Student: How does a binder grip a surface where acidic and basic side chains lie among hydrophobic ones and exposed loop backbone? That is the problem posed by this DUF218 domain-containing protein from Bacilli.

The target sequence: MKPIIPKSPEVPKEFSDKEISFLTKSVFGEIIEPQPCDVLFVFSGTHSGHWEKAIEAYQKGYVRRIIVTGGRSLTGTPHPDWNGHTEAEVIIQHLMAGGIPEEVIKFENSSSNTLENVLFAKEIFDFNTVETVMFICKSHATGRQWRTLAQHLPEHLRYIPYTFNAFYKDVEIGRDSWMSTEIGKSRVWGEYLRLLHYGEKGDILKLDIEL

The starting minibinder, 94 residues long: MEDEEVREVTAEEYAAAPDAAFEALYDFADLNDDFADEAADLFDEHLGEGRIVLRRQERTAPNYRGEEEEAIVYRAELRDEDGEVLRAKEGKEQ

Backbone model:
Amino acid sequence: MKPIIPKSPEVPKEFSDKEISFLTKSVFGEIIEPQPCDVLFVFSGTHSGHWEKAIEAYQKGYVRRIIVTGGRSLTGTPHPDWNGHTEAEVIIQHLMAGGIPEEVIKFENSSSNTLENVLFAKEIFDFNTVETVMFICKSHATGRQWRTLAQHLPEHLRYIPYTFNAFYKDVEIGRDSWMSTEIGKSRVWGEYLRLLHYGEKGDILKLDIEL
Amino acid sequence: MEDEEVREVTAEEYAAAPDAAFEALYDFADLNDDFADEAADLFDEHLGEGRIVLRRQERTAPNYRGEEEEAIVYRAELRDEDGEVLRAKEGKEQ
């Protein structure tokens, strides 16, 4: 019982330095310094980085308007204040507790995956009114999340990542560290396979070059 | 549920091979890593009791236009010793 592309697939081989450089660029995206943007796009998730980075971006003055996505329901007693809420609702609760006014937040809470995060956001925000979009996700999802935005949003937009590194137990999955562990390699390989698969489906902007 | 597949990872299986058990959880469903970390904390706190139940179901669900289409839906349930669901997350394969 497995999804079409597992999160941590078997790594097919040892990667050369050129392959590591290509995978790093494809999966983590280009290095782009943070700068003021017209709107912040928060992809769905329950990692605290989703709201911590959004609060930071707002406090630093990078953004004045925020879009929050994620319609998956959260249930459980370890987080009693999350019971009966969606991912977006939990993120918004944290944003408001961090001093972000409700008036600058738009959201959708019906999406069930990354593609729907973007498609449903288009129904609640007019992206033709902006030039620059800052986006928040796990750093090793940057390539896929950027390509999801680029495929479905107006072509004139420029994208600035404002991401956080995930940790699996004590192992950091980062741009400079992923190649040093089996779990890091597996996660990055999985993201590359998703770039190929969803690019062929037309869900995301296709890669120009493949390994 | 006629088209449902179920997998279970018990506290005993986790104790025997923790990294493999959590890699299987991560590989099964599109869950964030916080859910798996919470499961690890539960097993440690409850002296290795409880389980994670993973469900995969092929069913119809609305697409982004509201049209019913075939979809693969994943659900992960963190359960205590008595079978009570402590946390669950559901997602739809893209």
């Amino acid at each position: 019982m497995k999804p079409i592309i597992p999160k941590s697939p078997e790594v097919p081989k040892e990667f050369s330095d050129k392959e590591i450089s290509f995978l790093t660029k494809s999966v983590f995206g280009e290095i782009i310094e943070p700068q003021p943007c017209d709107v912040l796009f928060v992809f769905s998730g329950t990692h605290s980085g989703h709201w911590e980075k959004a609060i930071e971006a707002y406090q630093k003055g990078y953004v004045r308007r925020i879009i929050v996505t994620g319609g998956r329901s959260l249930t459980g007693t370890p987080h009693p204040d999350w019971n009966g809420h969606t991912e977006a609702e939990v993120i918004i609760q944290h944003l408001m507790a961090g001093g972000i006014p409700e008036e600058v937040i738009k959201f959708e809470n019906s999406s069930s995956n990354t593609l729907e995060n973007v498609l449903f956001a288009k129904e609640i925000f007019d992206f033709n009114t902006v030039e620059t979009v800052m986006f928040i996700c796990k750093s090793h999802a940057t390539g896929r999340q950027w390509r999801t935005l680029a495929q479905h949003l107006p072509e004139h937009l420029r994208y600035i990542p404002y991401t956080f590194n995930a940790f699996y137990k004590d192992v950091e999955i980062g741009r400079d560290s992923w190649m040093s562990t089996e779990i890091g390699k597996s996660r990055v390989w999985g993201e590359y396979l998703r770039l190929l698969h969803y690019g062929e489906k037309g869900d995301i902007l296709k890669l120009d070059i493949e390994l | 549920m006629e088209d449902e597949e179920v997998r279970e990872v018990t506290a005993e299986e986790y104790a025997a091979a923790p990294d493999a058990a959590f890699e299987a959880l991560y590989d099964f469903a599109d869950l964030n890593d916080d859910f798996a970390d919470e499961a690890a904390d539960l097993f440690d706190e409850h002296l290795g009791e409880g389980r994670i139940v993973l469900r995969r179901q092929e069913r119809t669900a609305p697409n982004y236009r509201g049209e019913e289409e075939e979809a693969i839906v994943y659900r992960a349930e963190l359960r205590d010793e008595d079978g009570e669901v402590l946390r669950a997350k559901e997602g739809k394969e893209q």

Tutor: It has to match charge, shape and hydrogen bonding locally. Every structure here is computed, and every outcome comes from comparing predicted interfaces, with nothing measured. Each round makes swaps in the working design, the best binder so far.

Student: What does K92E do, on the binder's fourth strand?

Tutor: Predicted affinity is lower. K92 forms a salt bridge with target E116 and backbone hydrogen bonds with target S112 and N113. With glutamate, the binder cannot be placed reliably, plausibly because an acid now faces an acid.

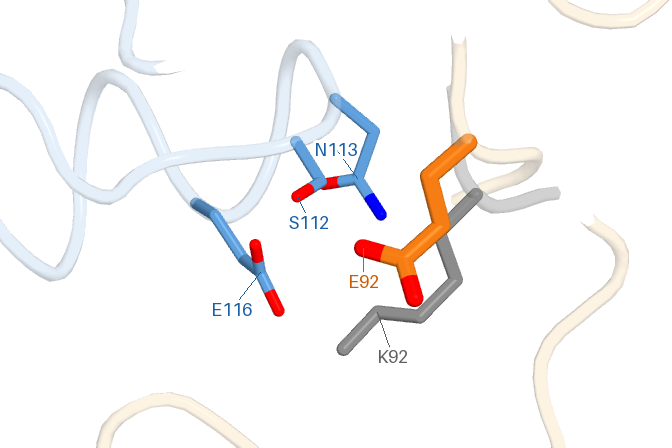
K92E overlaid on the earlier pose, with the old side chain gray, the new one orange, and target S112, N113 and E116 blue. Dashes in these pictures mark polar contacts in a single prediction; only those that persist from model to model count as bonds in the text.

Student: And a neutral residue there, K92S?

Tutor: It is also predicted to bind more weakly, with an uncertain pose. Serine brings no repulsion, which suggests that losing the lysine's reach and charge is costly in itself.

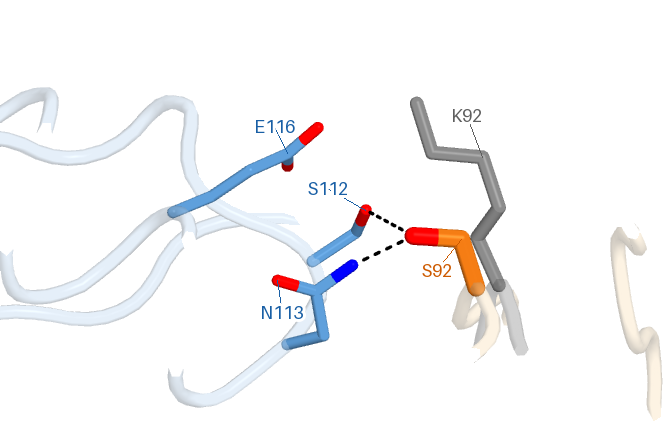
K92S beside target S112, N113 and E116.

Student: What about R7Y/F22R/R87W/K92R, across the first strand, second helix and fourth strand?

Tutor: This is a poorer predicted binder. Originally, binder R7 and F22 have no steady partners, while R87 rests against target W82. The variant finds no dependable pose despite keeping a positive charge at 92, but no single swap can be blamed.

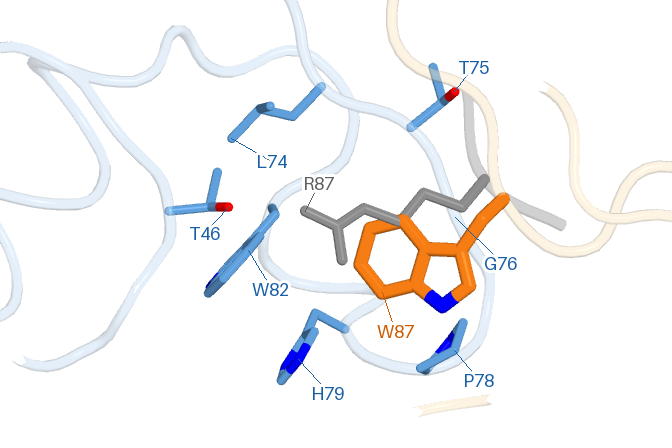
R87W near target P78, H79 and W82.

Student: How does R7F/E38N/K92S/E93I fare, reaching into the third helix and the tail?

Tutor: The modelled interaction gets weaker, and its geometry is unclear. Binder R7 and E38 start without steady contacts, and E93 only grazes target P3 and N113. K92S is unfavorable alone, and its companions do not rescue it.

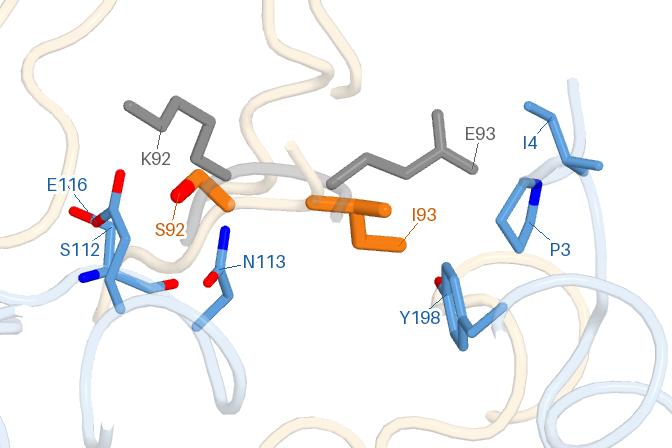
K92S/E93I overlaid on the earlier pose, near target P3, N113 and E116.

Student: What happens with E58R, on the second strand?

Tutor: Predicted affinity is far higher, and this becomes the working design. E58 has no steady partner, and R58 only brushes target P3 and I4, which hardly explains the gain. Elsewhere, binder F22 now meets target Y168, while binder D37 and E38 hydrogen-bond to target K138 and T46. The charge reversal may act indirectly, by changing how the binder settles.

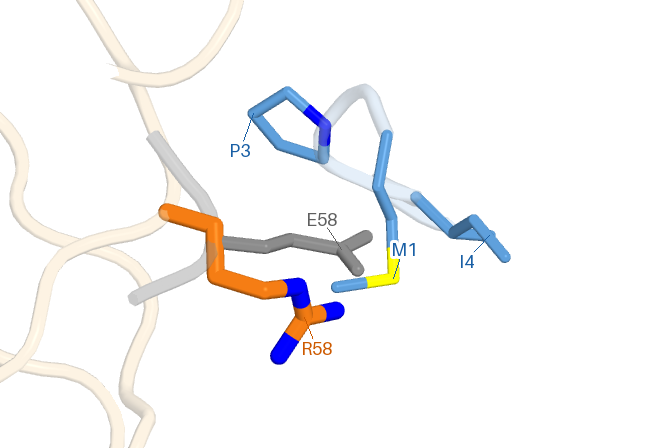
E58R beside target M1, P3 and I4.

Student: And Q94E, at the binder's C-terminus?

Tutor: It is predicted to bind much more weakly. Q94 nestles against target N113, L115 and Y198, hydrogen-bonding to the L115 backbone and, through its own backbone, to target K201. The variant has no trustworthy pose. Glutamate has nearly the same shape but lacks the amide's hydrogen-bond donor and adds a charge, and either could matter.

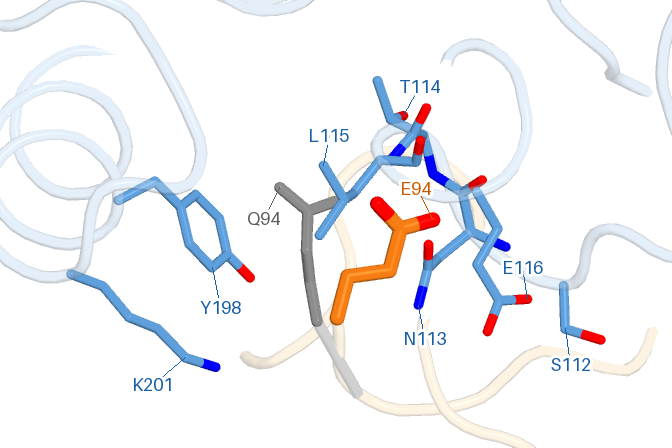
Q94E overlaid on the earlier pose, among target N113, L115, Y198 and K201.

Student: What of N63S/Y64L/Y74Q/K92R, in the strands and a connecting loop?

Tutor: It is far inferior by the score. In the working design, Y64 lies against target E116, L119 and F120, N63 skims that patch, and Y74 covers target I5. Removing both rings may cost packing, but K92 changes too, and the variant's placement is too uncertain to tell.

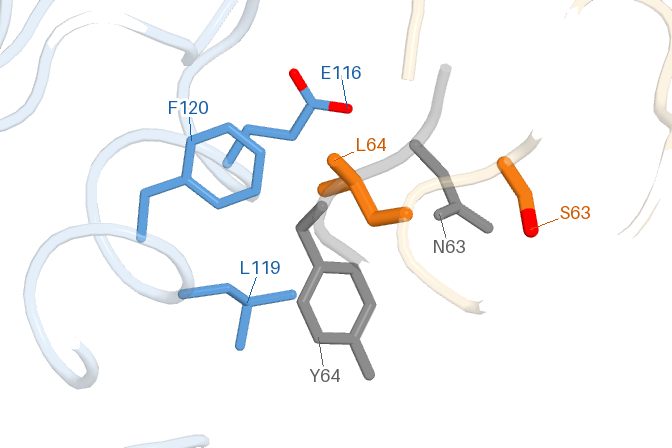
N63S/Y64L overlaid on the earlier pose, facing target E116, L119 and F120.

Student: And D30E/L31E/P62Y/Q94M, mostly in loops?

Tutor: Predicted affinity is much lower, with no reliable arrangement. Before the swaps, D30 hydrogen-bonds to target S8, L31 contacts target H197 and Y198, and P62 grazes target E116. Methionine also removes the amide of binder Q94, a possible cause that this round does not isolate.

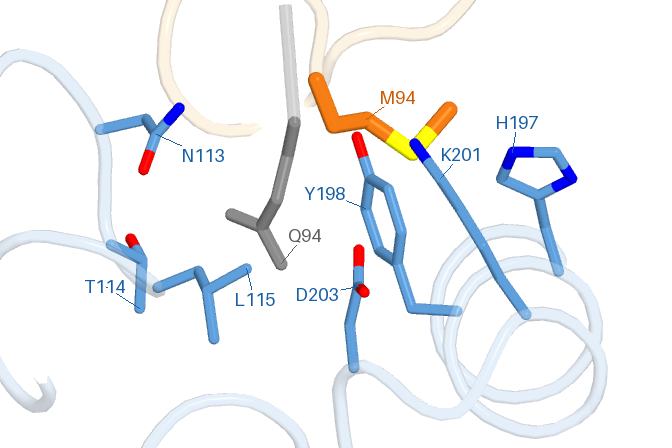
Q94M overlaid on the earlier pose, near target N113, L115 and Y198.

Student: What does Y26F/L31E do, in the second helix and the following loop?

Tutor: The modelled interaction gets stronger, so both swaps carry forward. F26 lies against target R187 as the tyrosine does, suggesting that the hydroxyl is dispensable. Position 31 trades target H197 and Y198 for P6. Binder R59 and R75 gain hydrogen bonds to the target backbone at L74 and T77, while binder K89 loses its salt bridge to target E87. Neither swap can take sole credit.

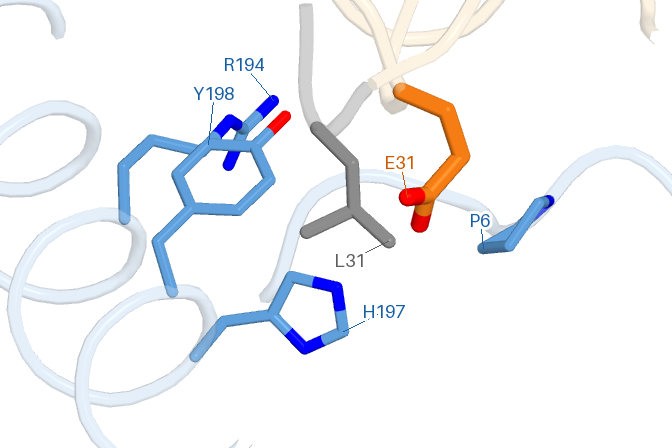
L31E with target P6, R194, H197 and Y198.

Student: How about F35L, in the third helix?

Tutor: That gives a much poorer predicted binder, with no settled pose. F35 has no steady target contact, so the contacts don't explain it. The ring might support the binder's own structure in this sequence.

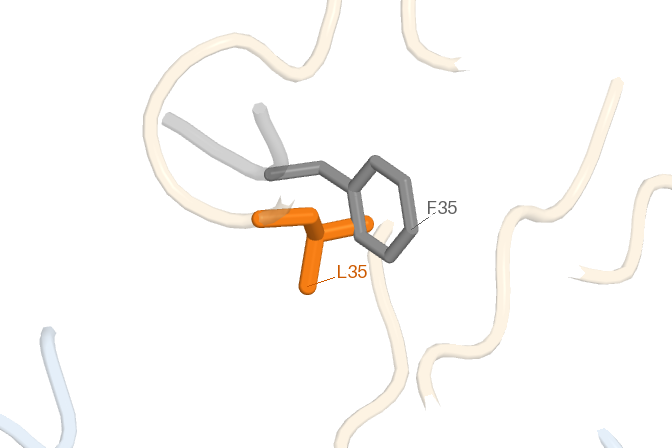
F35L overlaid on the earlier pose, with no target residue near enough to draw.

Student: And F22R alone, in the second helix?

Tutor: Predicted affinity is far lower. F22 by now sits against target Y168 and I183. Arginine gives up that packing and brings its positive charge near target R187, a likely repulsion. Binder P18, D37 and A40 also lose contacts, so the ring seems to anchor this region.

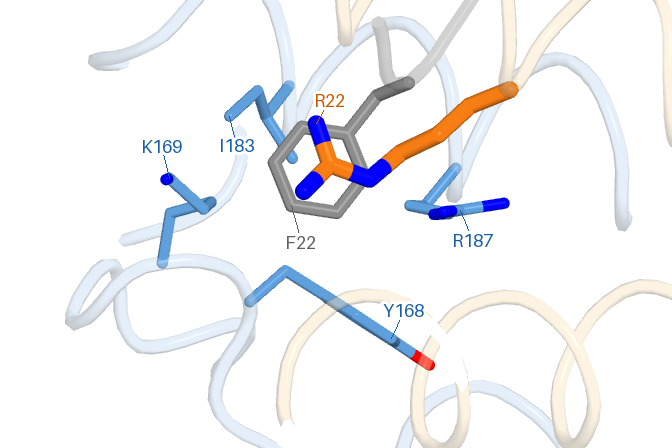
F22R among target Y168, K169, I183 and R187.

Student: What comes of D41E, in the third helix?

Tutor: It is inferior by the score. Glutamate keeps the salt bridge to target K138 and adds packing with target H47, but the pose shifts. Binder A88 gains backbone pairing with target T75, while binder D37 loses its bond to K138, and R59 and V73 lose target L74. The extra length may push other contacts out of register.

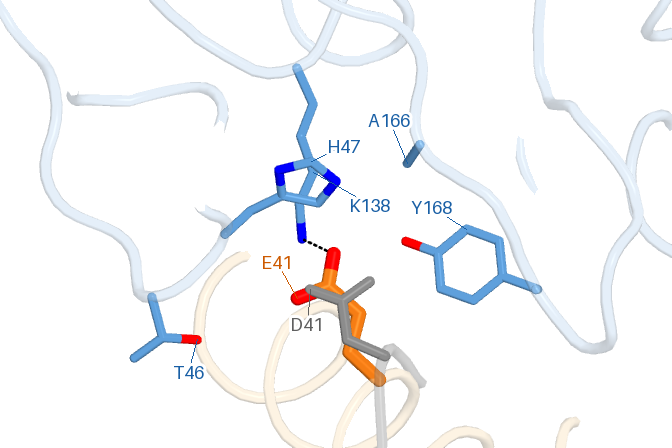
D41E near target H47, K138 and Y168.

Student: What about D30W/F35L/E38S/K89L, spanning a loop, the third helix and the fourth strand?

Tutor: It is predicted to bind more tightly and becomes the working design. W30 gives up the aspartate's salt bridge with target R194 and spreads over target S8, L193 and R194. S38 stays on target T46 while removing an acid near target E87, L89 moves from T46 to target L74, and L35 brushes target R72. As the pose shifts, binder D33 pairs with target R187.

Broader packing and less repulsion are plausible reasons, though the swaps cannot be separated. Notice that F35L, very costly alone, is tolerated in this company.

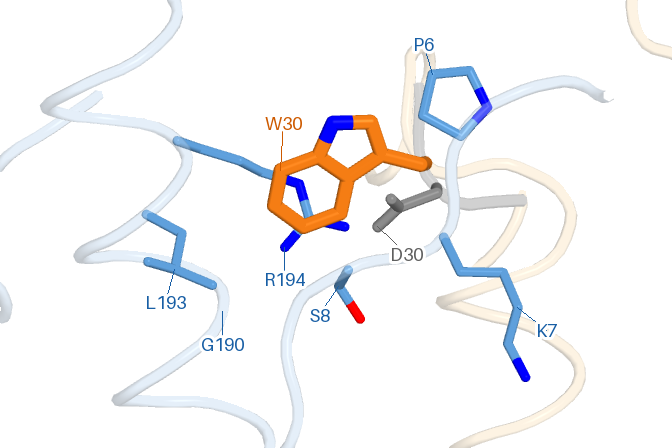
D30W beside target S8, L193 and R194.

Student: And E31D, next door in that loop?

Tutor: Predicted affinity is about the same, so E31 stays. Aspartate keeps the backbone hydrogen bond to target Y198, loses the bond to target H197 and touches target P6, while binder D33 gains a salt bridge to target R144. The length of this acid appears to matter little.

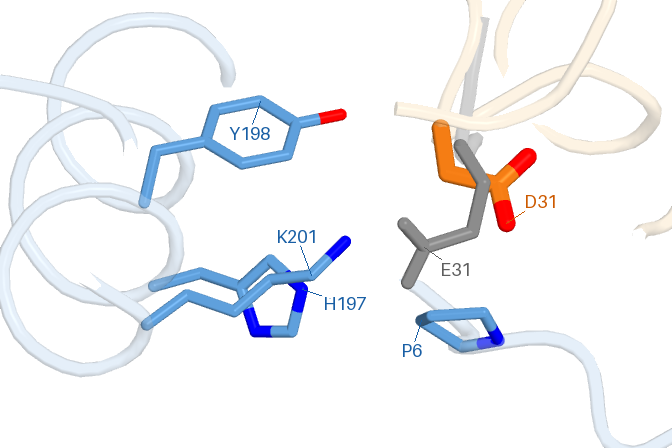
E31D with target P6, H197, Y198 and K201.

Student: What does I72T do, on the third strand?

Tutor: It makes a better predicted binder and is kept. I72 rests on target I5, whereas the smaller, more polar threonine only skims target I4. Binder E31 also loses its bond to target H197, so the contacts leave this gain unexplained.

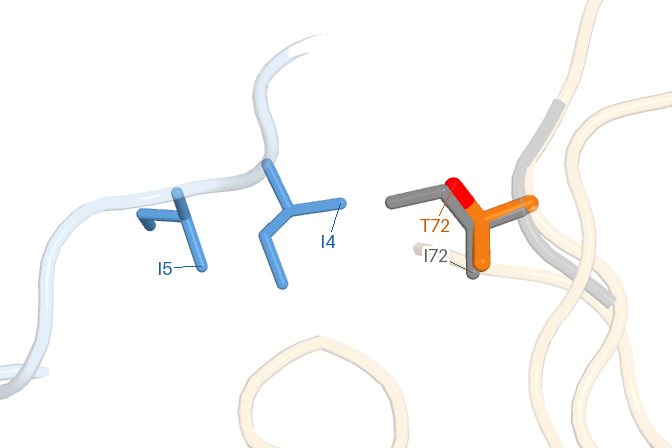
I72T beside target I4 and I5.

Student: How does A88G/Q94I fare, in the fourth strand and the tail?

Tutor: The modelled interaction gets much weaker. A88 only lightly touches target S73 to T75, and glycine gains backbone pairing with T75. I94 keeps its backbone bond to target K201 but loses target N113, L115 and Y198, and binder N32, D33 and S38 lose contacts too. Every replacement of Q94 tried accompanies a large drop, which points to the glutamine, although glycine's flexibility could contribute.

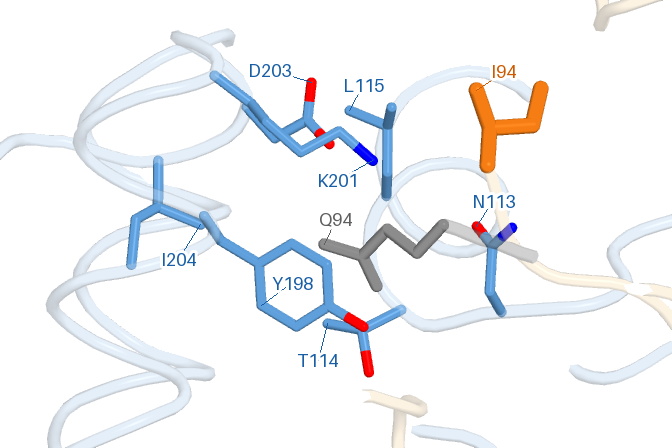
Q94I among target N113, L115, Y198 and K201.

Student: And D3N/Y14R, near the N-terminus and in the first helix?

Tutor: Predicted affinity is lower. D3 hydrogen-bonds to the backbone of target M1, and Y14 lies against target K169. Neither replacement holds a steady contact, and binder F26 loses target Y168. Arginine may be unwelcome beside that lysine, but either swap could be responsible.

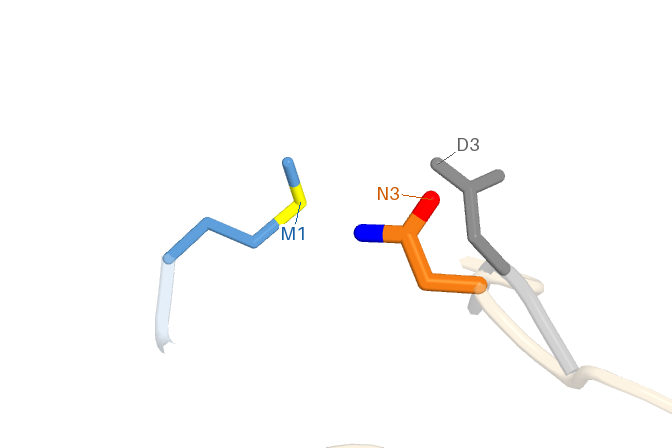
D3N beside target M1.

Student: Which design comes out best overall?

Tutor: The one carrying Y26F/D30W/L31E/F35L/E38S/E58R/I72T/K89L. Its predicted affinity is far higher than the starting design's, and its interface is modelled with confidence.

Its sequence: MEDEEVREVTAEEYAAAPDAAFEALFDFAWENDDLADSAADLFDEHLGEGRIVLRRQRRTAPNYRGEEEEATVYRAELRDEDGEVLRALEGKEQ

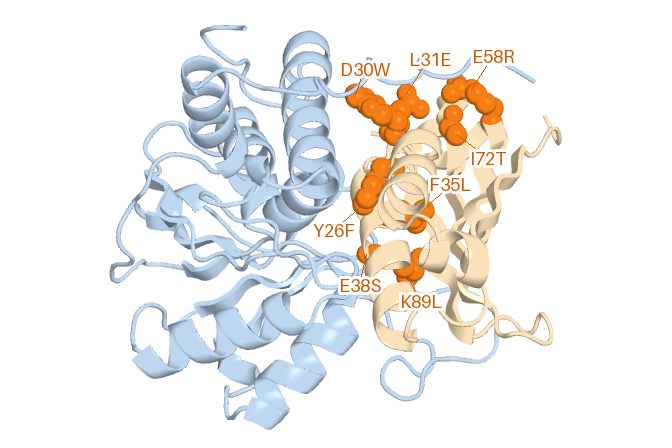
The final complex, with the target pale blue, the binder pale orange and the changed side chains as orange spheres.

Student: So what does this target want from a binder?

Tutor: Single swaps give the clearest evidence. The predictions favor lysine at 92 facing target E116, glutamine at 94 against target N113, L115 and Y198, and phenylalanine at 22 on target Y168 and I183. They prefer the shorter acid at 41, paired with target K138. They also favor arginine at 58 and threonine at 72, for less obvious reasons.

Grouped swaps and the final model suggest aromatic rings at 26 against target R187, at 30 against target L193, R194 and H197, and at 64 against target L119 and F120. The binder's D33, D34 and D37 complement the basic patch of target K138, R144, R187 and R194, though no swap tests them.

The predictions argue against replacing K92 or Q94, putting a positive charge at 22 near target R187, or lengthening D41. They also caution against assuming that a residue without target contacts, such as binder F35, is free to change on its own.